Student: I have two sequences in front of me. The target is the FAD assembly factor SdhE from Gammaproteobacteria: MKNLQEKRQRLRWQCRRGMLELDLILQAFFDKNYLTLVPNDQDLFEQLLTYSDQELYSYLIKRQPMTDRAMQALMERISCGG
The binder is an antibody Fv, heavy chain then light chain: VH: EVKLVESGGGLVQPGGSLTLSCATSGFTFSDSSMYWVRQTPEKRLEWVAYIFNLLGYIYYSDAVKGRFTISRDNAKNTLFLQMSRLKSEDTAVYYCARLEEYSLDYWGQGTSVTVSS VL: DVVMTQTPLSLPVSLGDQASISCRSSQSFVFSNGNTDLHWYLQKPGQSPKLLIYKVSDRASGVPDRFSGSGSGTDFTLKISRVEAEDLGVYFCSQRQPGVSITFGGGTKLEIK

The predicted pose of the binder on its target:
């Protein structure tokens, strides 16, 4: 689907944050897992990419907990390599 | 207080081997990415190796690929650089440095490696 | 290959002078957030490099406001409004390519006339 291909390209570009650790883990997780995630988890990943770089660094690299249980679970999957 | 302390430098002959250590304290080492960076006698700074803290990804500069091995022991908060088949071009002061977000925010004091016949 | 060119190689000054150091990159890198990966380090005599400025213009902790960074694209400048003795040493710019490679400039030595 042309629309899905354009969306996938845009999301992959959004994984490039400029913080090296974020770039590496977000791109690796996206490439390995995004297309096989259930739709609700795909929506969570897209929502995750709207977070600031500082928020993502805090949650993914520094492992700070967050109150949203579904997002916390996704963050943990990304931090553990997928 | 963040501290990085390199050790293990010395004088070696070409073709020799040497292992550098970087003892760390004052931060959560297991959460951090680390670089080895060297400063040549001409004072040029060159990256040598990188280790990604969460997934164990390892990268080397072209100058050292196949000869150097970066590793870490998270239980001991220690970074290592195993160097083999050393060349005169490897003569430098070797620093370990922490990558924090965008930049190398803390560097050790360095350990000197001299490769000479 | 990214090449980082610093000018001048040596900058003799009197204490209290304004100083300006240039860094030119052969390539420009802008991330999805619009930031540019350009940093400055100071290596004082007998010491290791220390982070001075990151992301073009952000001062590292404890760096006095007499240091300022600016620039965009491929051309960047570090300014010192009034040089003090503690500012003497070698200044390096750096840029990280997409990926892990870091390129450093050749250095600018700030020294007394």
């Amino acid at each position: 689907m042309k629309n899905l291909q354009e969306k996938r390209q845009r999301l992959r570009w959004q994984c490039r944050r400029g913080m090296l650790e974020l770039d590496l883990i977000l791109q690796a997780f996206f490439d390995k897992n995004y297309l096989t995630l259930v739709p609700n988890d795909q929506d969570l990943f897209e929502q995750l990419l709207t977070y600031s770089d500082q928020e993502l660094y805090s949650y993914l690299i520094k492992r700070q907990p967050m109150t949203d249980r579904a997002m916390q679970a996704l963050m943990e999957r990304i931090s553990c390599g997928g | 207080e963040v501290k990085l302390v390199e050790s293990g430098g010395g004088l070696v002959q070409p073709g020799g081997s040497l292992t550098l250590s970087c003892a760390t304290s004052g931060f959560t080492f297991s959460d951090s990415s680390m670089y080895w960076v060297r400063q040549t006698p001409e004072k040029r700074l060159e990256w040598v190796a990188y280790i990604f803290n969460l997934l164990g990804y390892i990268y080397y500069s072209d100058a050292v690929k196949g000869r150097f091995t970066i590793s870490r022991d998270n239980a001991k908060n220690t970074l290592f650089l195993q160097m083999s088949r050393l060349k005169s071009e490897d003569t430098a002061v070797y620093y370990c440095a922490r990558l924090e977000e965008y930049s190398l925010d803390y560097w050790g004091q360095g350990t000197s490696v001299t490769v000479s016949s | 290959d990214v090449v980082m060119t610093q000018t001048p190689l040596s900058l003799p000054v009197s204490l209290g002078d304004q100083a300006s150091i240039s860094c030119r990159s052969s390539q420009s890198f802008v991330f999805s957030n619009g930031n540019t990966d350009l940093h400055w380090y100071l290596q004082k005599p007998g010491q290791s490099p220390k982070l001075l400025i990151y992301k073009v213009s952000d001062r590292a902790s404890g760096v006095p406001d007499r240091f300022s960074g600016s620039g965009s694209g491929t051309d960047f400048t570090l300014k010192i409004s009034r040089v003090e003795a503690e500012d003497l040493g070698v200044y390096f710019c750096s840029q990280r390519q997409p990926g892990v490679s870091i390129t450093f400039g050749g250095g600018t030595k700030l020294e007394i006339k």
Where does it sit?

Tutor: On a patch running from Trp13 to Ala28, plus Asp53 to Arg63 and the tail around Cys80. H: and L: mark the binder's heavy and light chains, each numbered sequentially; residues without a prefix are the target's. Both the complexes and the binding outcomes here are computed from models, not measured. In the starting model, the heavy chain's second CDR loop covers greasy Leu24, Ile25 and Ile61, while the light chain's first loop lies along Arg16, Arg17 and Gly18. Each variant is compared with the parent, the best design so far, and replaces it only if predicted to bind better.

Student: The first variant has two substitutions, H:Asn53Tyr and H:Tyr102His. How does it fare?

Tutor: Predicted affinity is far lower, so the parent stays. H:Asn53, in the second heavy loop, only grazes Ile61, while H:Tyr102, in the third, packs against Gly18 and Met19. The variant's model is too uncertain to show new contacts. Those old contacts don't explain so large a drop, and neither substitution can be blamed alone.

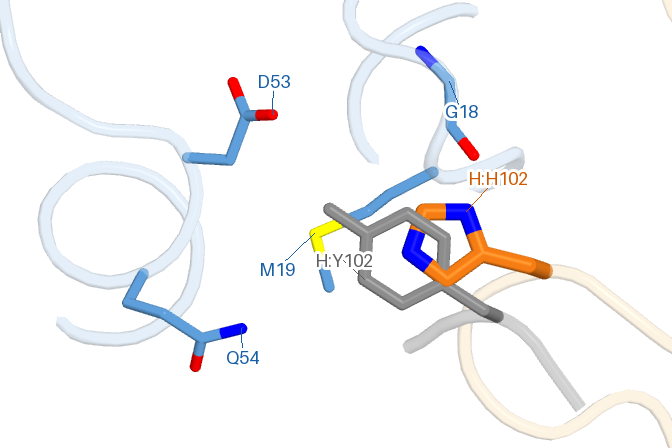
H:Tyr102His with the old side chain in gray, the new one in orange, and target Gly18, Met19, Asp53 and Gln54 in blue. Dashes in these pictures mark polar contacts in a single prediction; the text follows the consensus of the predictions, so the two can differ.

Student: What about L:Gln97Leu, in the third light loop?

Tutor: It is predicted to leave binding about the same, and the parent is kept. Neither Gln nor Leu makes a steady contact with the target here, which fits the flat result.

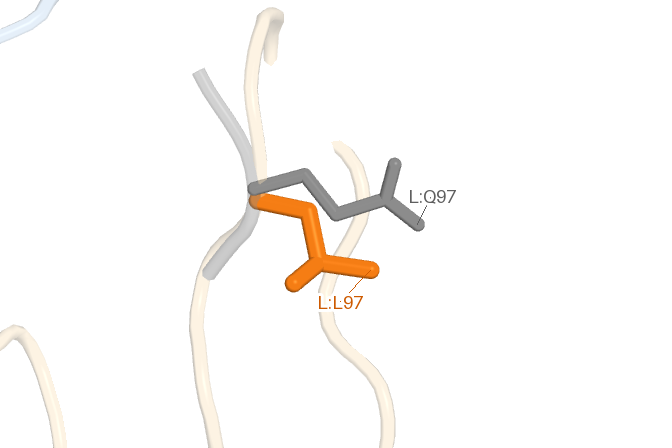
L:Gln97Leu, with no target residue close enough to be drawn.

Student: Next, H:Asp31Met together with H:Tyr50Gln?

Tutor: This pair is expected to hurt binding badly, and it is dropped. H:Asp31 sits near Ile61 and Lys62, and H:Tyr50 packs on Leu20. No reliable model shows what replaces them. Perhaps Gln, polar and without a ring, suits greasy Leu20 less well than Tyr, but the two effects can't be separated.

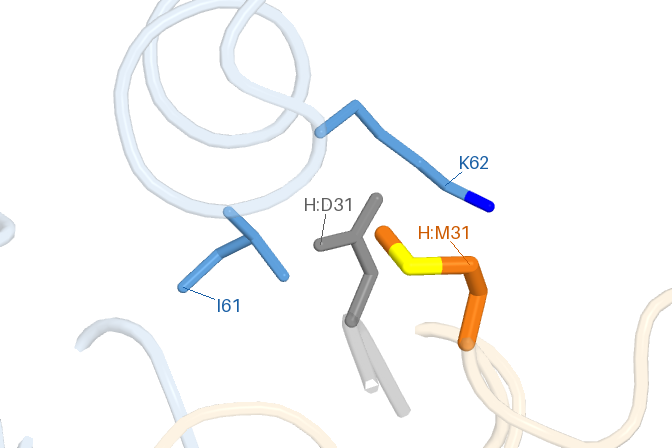
H:Asp31Met beside target Ile61 and Lys62.

Student: And L:Ser32Asp, in the first light loop?

Tutor: Predicted affinity is essentially unchanged, so the parent remains. L:Ser32 packs on Trp13 and has two hydrogen bonds with the backbone of Arg16, one from its own backbone and one from its side chain. Asp32 merely comes near Arg16 and Arg17. Its negative charge beside two arginines may offset what is lost.

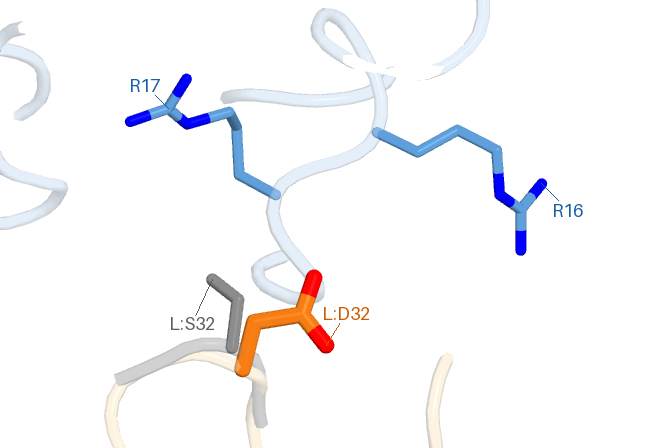
L:Ser32Asp near target Arg16 and Arg17.

Student: Three at once now: H:Glu101Thr, H:Tyr102Gln and L:Pro98Gln.

Tutor: Little change is predicted, and none of the three is carried forward. H:Glu101 packs on Met19 and Tyr57 and hydrogen-bonds to Gln54; Thr101 keeps Met19 and bonds to Tyr57 through its backbone. Gln102 is only loosely near Gly18 and Met19, where Tyr packed. L:Pro98 packs on Arg16, but Gln98 has no steady contact. As a group, these contacts seem to matter less than they look.

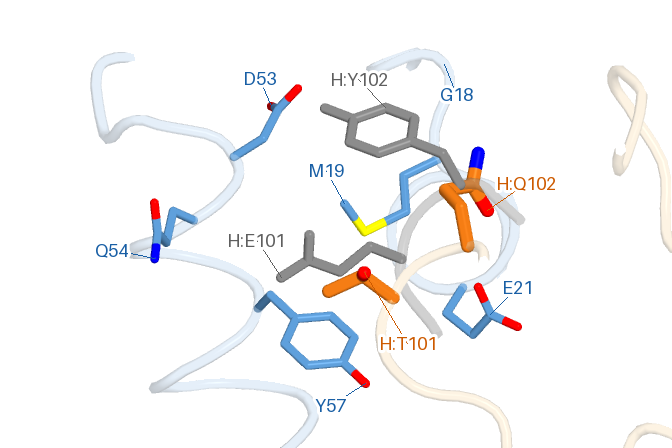
H:Glu101Thr and H:Tyr102Gln near target Gly18, Met19, Glu21, Asp53, Gln54 and Tyr57.

Student: What does L:Phe29Asp do?

Tutor: It is predicted to bind about as well as the parent, which stays. L:Phe29 has no steady contact, whereas Asp29 forms a salt bridge with Arg16. Charged groups must give up water to pair, which may be why the new bridge brings no clear gain.

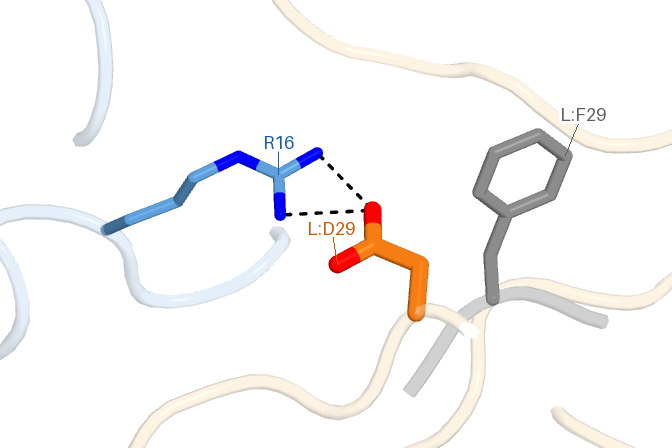
L:Phe29Asp beside target Arg16.

Student: Then L:Phe31Trp with L:Pro98Arg?

Tutor: This variant is predicted to improve binding and becomes the parent, with both substitutions carried forward. L:Phe31 packs on Arg17 and Gly18; Trp31 packs on Gly18 and Leu20. L:Pro98 gives up its packing on Arg16, and Arg98 only skims Leu20. Elsewhere, H:Leu99 now packs on Glu21 and L:Asn33 on Gly18. Contacts are traded as much as gained, so the cause stays open.

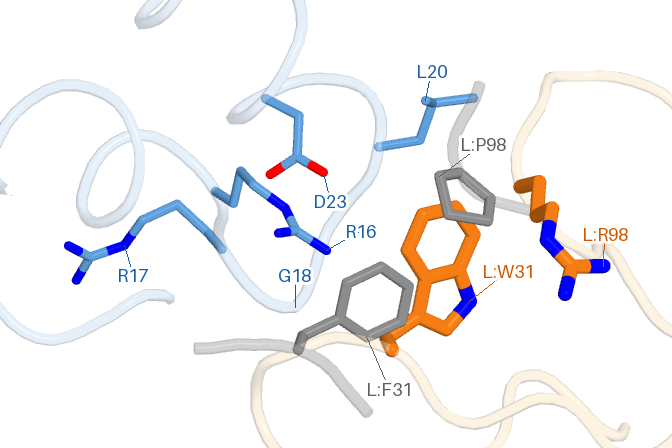
L:Phe31Trp and L:Pro98Arg near target Arg16, Arg17, Gly18, Leu20 and Asp23.

Student: On that new parent, what of H:Phe52His plus H:Glu100Phe?

Tutor: Predicted affinity is much lower, and the parent holds. H:Phe52 packs on Glu21, Leu24 and Ile61. H:Glu100, in the third heavy loop, packs on and hydrogen-bonds to Tyr57 and forms a salt bridge with Lys62. The variant has no dependable model, but both swaps look unfavorable: His is more polar than Phe against greasy neighbors, and Phe cannot pair with a lysine's charge.

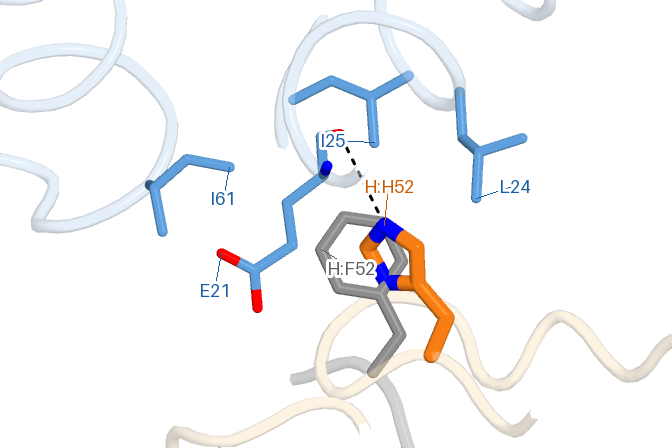
H:Phe52His near target Glu21, Leu24, Ile25 and Ile61.

Student: And H:Ser33Asn, H:Tyr59His and H:Glu100Asp together?

Tutor: Binding is expected to suffer greatly, so all three are set aside. H:Ser33 lies near Glu21 and H:Tyr59 near Leu24, both loosely, while H:Glu100 holds Tyr57 and Lys62. Asp keeps the charge on a shorter side chain, which may not reach as well. With three changes and no trustworthy model, that remains a guess.

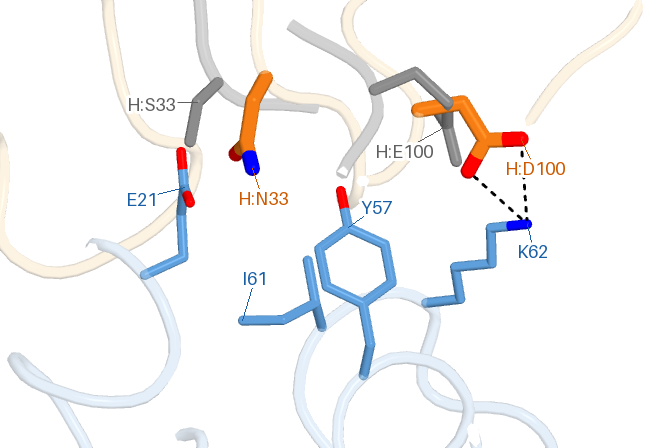
H:Ser33Asn and H:Glu100Asp near target Glu21, Tyr57, Ile61 and Lys62.

Student: How about H:Asn53Phe with H:Tyr57Trp?

Tutor: The pair is predicted to improve binding, and both are carried into a new parent. H:Asn53 hydrogen-bonds to the backbone of Ile61; Phe53 instead packs on Ile61 and Glu21. H:Tyr57 packs on Leu24, and Trp57 adds Ile25 and Ala28. The binder also shifts: H:Tyr35 and H:Tyr50 now pack on Leu20, and H:Ser33 hydrogen-bonds to Glu21, while H:Tyr50 loses its own bond to Glu21, H:Asp31 leaves Lys62 and H:Phe52 leaves Ile61. More aromatic surface against a greasy patch is a likely reason, though the shares are unknown.

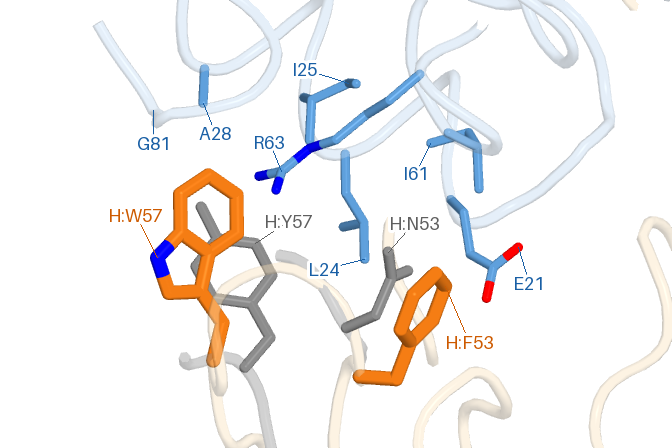
H:Asn53Phe and H:Tyr57Trp near target Glu21, Leu24, Ile25, Ala28, Ile61, Arg63 and Gly81.

Student: Now H:Leu54Asp and H:Trp57Val.

Tutor: Predicted affinity falls a long way, and the parent stays. H:Leu54 packs on Ile61 and Arg63, and H:Trp57 on Leu24, Ile25 and Ala28. The new contacts can't be read with confidence. Val is much smaller than Trp and Asp is charged, so less greasy surface is probably covered.

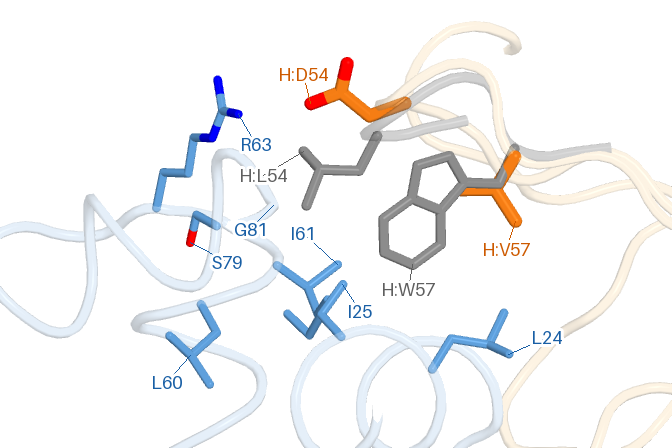
H:Leu54Asp and H:Trp57Val near target Leu24, Ile25, Leu60, Ile61, Arg63, Ser79 and Gly81.

Student: H:Tyr35Gly with L:Asn33Pro?

Tutor: This is predicted to impair binding severely, and neither is kept. H:Tyr35 packs on Leu20, and the side chain of L:Asn33 hydrogen-bonds to Asp53 and to the backbone of Arg17. Gly has no side chain to pack, and Pro's cannot hydrogen-bond, so both contacts are presumably lost, though no sound model confirms it.

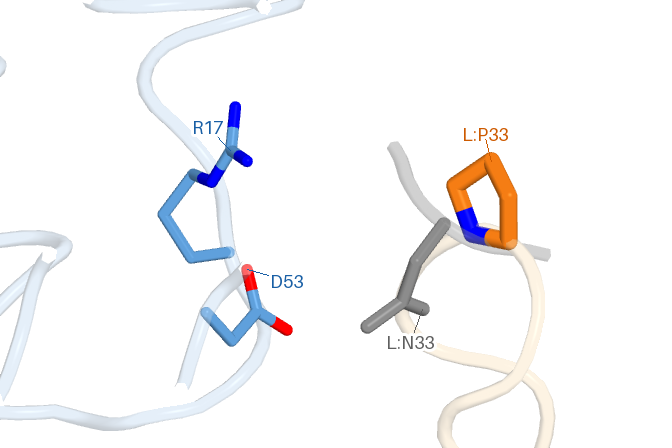
L:Asn33Pro near target Arg17 and Asp53.

Student: What about H:Ser103Asp, at the end of the third heavy loop?

Tutor: Predicted affinity is higher, and Asp103 goes into the new parent. Yet neither Ser nor Asp touches the target steadily, and a backbone-to-backbone hydrogen bond between H:Glu101 and Leu20 disappears. The contacts don't explain this gain.

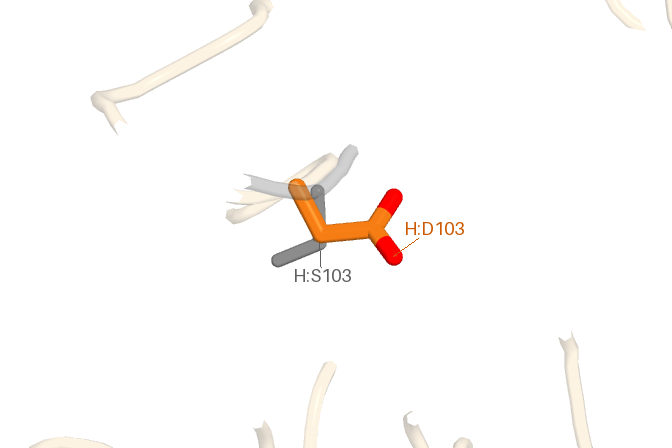
H:Ser103Asp, with no target residue close enough to be drawn.

Student: And H:Phe53His, by itself?

Tutor: It is expected to hurt binding badly, so Phe53 stays. Phe53 packs on Glu21 and Ile61; His53 keeps Ile61, adds a hydrogen bond to its backbone, and loses Glu21. Elsewhere H:Glu100 regains Tyr57 and Lys62, H:Asp31 bonds to Lys62 through its backbone, and L:Arg98 moves away from like-charged Arg16. Even so, these polar gains don't rescue the variant. His is smaller and more polar than Phe, which probably suits this spot less.

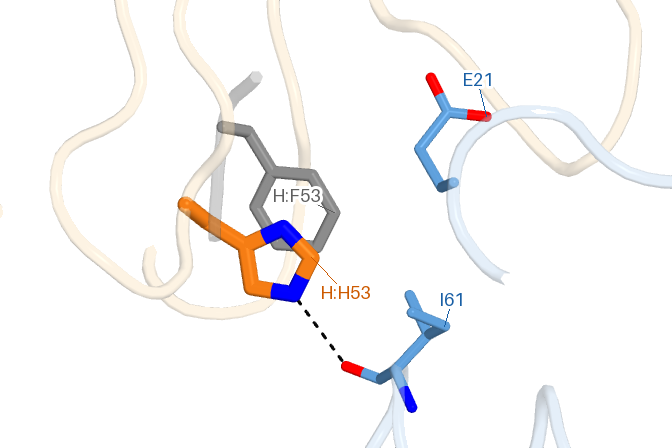
H:Phe53His near target Glu21 and Ile61.

Student: H:Leu55Gly and H:Trp57Ser?

Tutor: A large loss is predicted, and the parent is unchanged. H:Leu55 packs on Cys80, and H:Trp57 on Leu24 and Ala28. Gly and Ser offer little greasy surface to replace them, a likely reason, although the model of the variant is unreliable and the two can't be told apart.

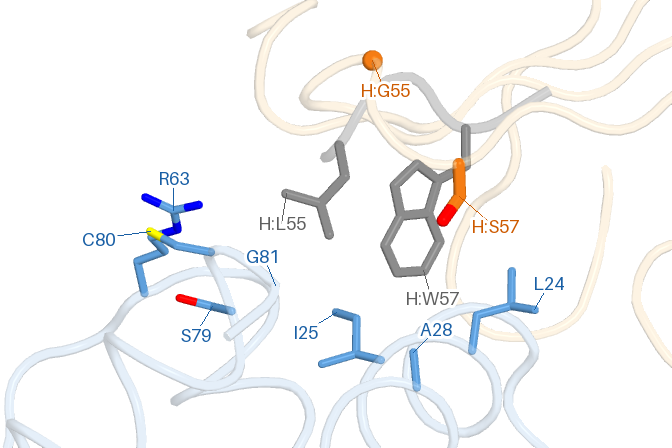
H:Leu55Gly and H:Trp57Ser near target Leu24, Ile25, Ala28, Arg63, Ser79, Cys80 and Gly81.

Student: L:Ser32Asp comes up again, on this newer parent. What now?

Tutor: This time it is predicted to impair binding, and Ser32 stays. Asp32 still packs on Trp13 but loses Gln14 and both hydrogen bonds with the backbone of Arg16. L:Asn35 gains a hydrogen bond to Asp53, and H:Leu54 loses Arg63. Those Arg16 bonds also vanished in the starting design without a predicted cost, so the contacts don't fully explain the difference.

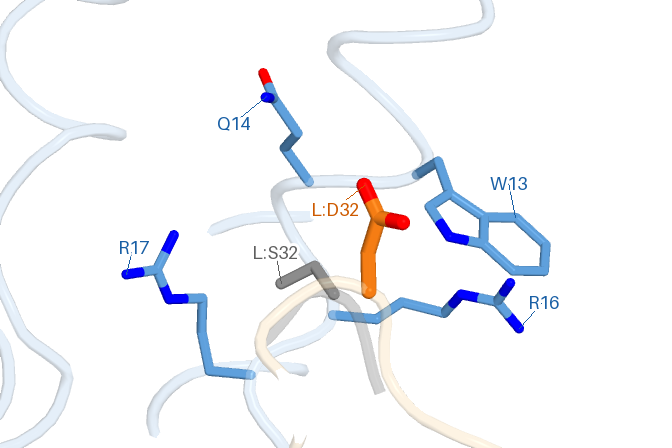
L:Ser32Asp near target Trp13, Gln14, Arg16 and Arg17.

Student: Then L:Phe29Asp, L:Trp31Asp and L:Asp37Asn together?

Tutor: The trio is predicted to improve binding, and all three are carried forward. Asp29 forms a salt bridge with Arg16, which Phe29 only approached. Trp31 packs on Arg17 and Gly18; Asp31 packs on both and on Arg16. L:Asp37 has no steady contact, while Asn37 hydrogen-bonds to the backbone of Gly18. The backbone bond between H:Glu101 and Leu20 also returns. Negative side chains beside two arginines are a plausible reason, but no single substitution earns the credit.

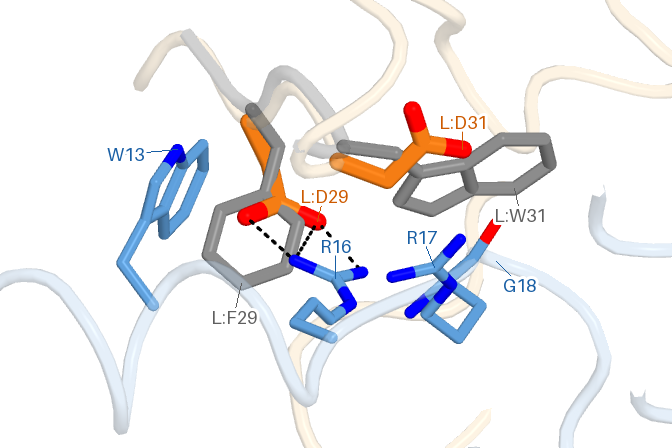
L:Phe29Asp and L:Trp31Asp near target Trp13, Arg16, Arg17 and Gly18.

Student: So which design stands as the best?

Tutor: That last variant, predicted to bind far better than the starting design: VH: EVKLVESGGGLVQPGGSLTLSCATSGFTFSDSSMYWVRQTPEKRLEWVAYIFFLLGWIYYSDAVKGRFTISRDNAKNTLFLQMSRLKSEDTAVYYCARLEEYDLDYWGQGTSVTVSS VL: DVVMTQTPLSLPVSLGDQASISCRSSQSDVDSNGNTNLHWYLQKPGQSPKLLIYKVSDRASGVPDRFSGSGSGTDFTLKISRVEAEDLGVYFCSQRQRGVSITFGGGTKLEIK

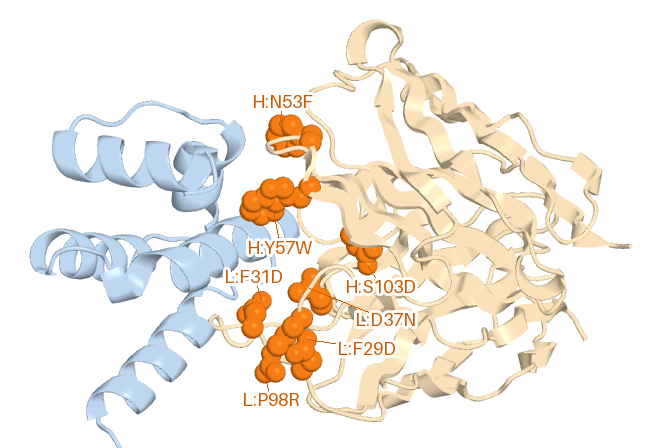
The whole final complex, with the target in pale blue, the binder in pale orange, and side chains that differ from the start as orange spheres.

Student: What does this target want from a binder?

Tutor: The predictions favor two kinds of surface. Facing Leu20, Leu24, Ile25, Ala28, Ile61 and Cys80, they favor large greasy or aromatic side chains from the heavy chain: Tyr35, Tyr50, Phe52, Phe53, Leu54, Leu55, Trp57 and Tyr59. Only at H:53 is the lesson isolated, with Phe well ahead of His. At the others, small, polar or charged replacements fared badly, but always in company.

Facing Arg16, Arg17 and Gly18, they favor a polar light-chain loop: Asp29 and Asp31 near the arginines, Ser32 and Asn33 for hydrogen bonds, and Asn37 reaching the backbone of Gly18. Asp29 alone changed little in the starting design, so its value may depend on its partners. Ser32 is best left alone in the improved design.

H:Glu100 also seems worth keeping, though it was only changed alongside other residues. L:97 looks tolerant. L:Arg98 sits near like-charged Arg16, a possible weak point, even though it arrived with a predicted gain. And H:Asp103 is a reminder that a predicted improvement need not come from a visible contact.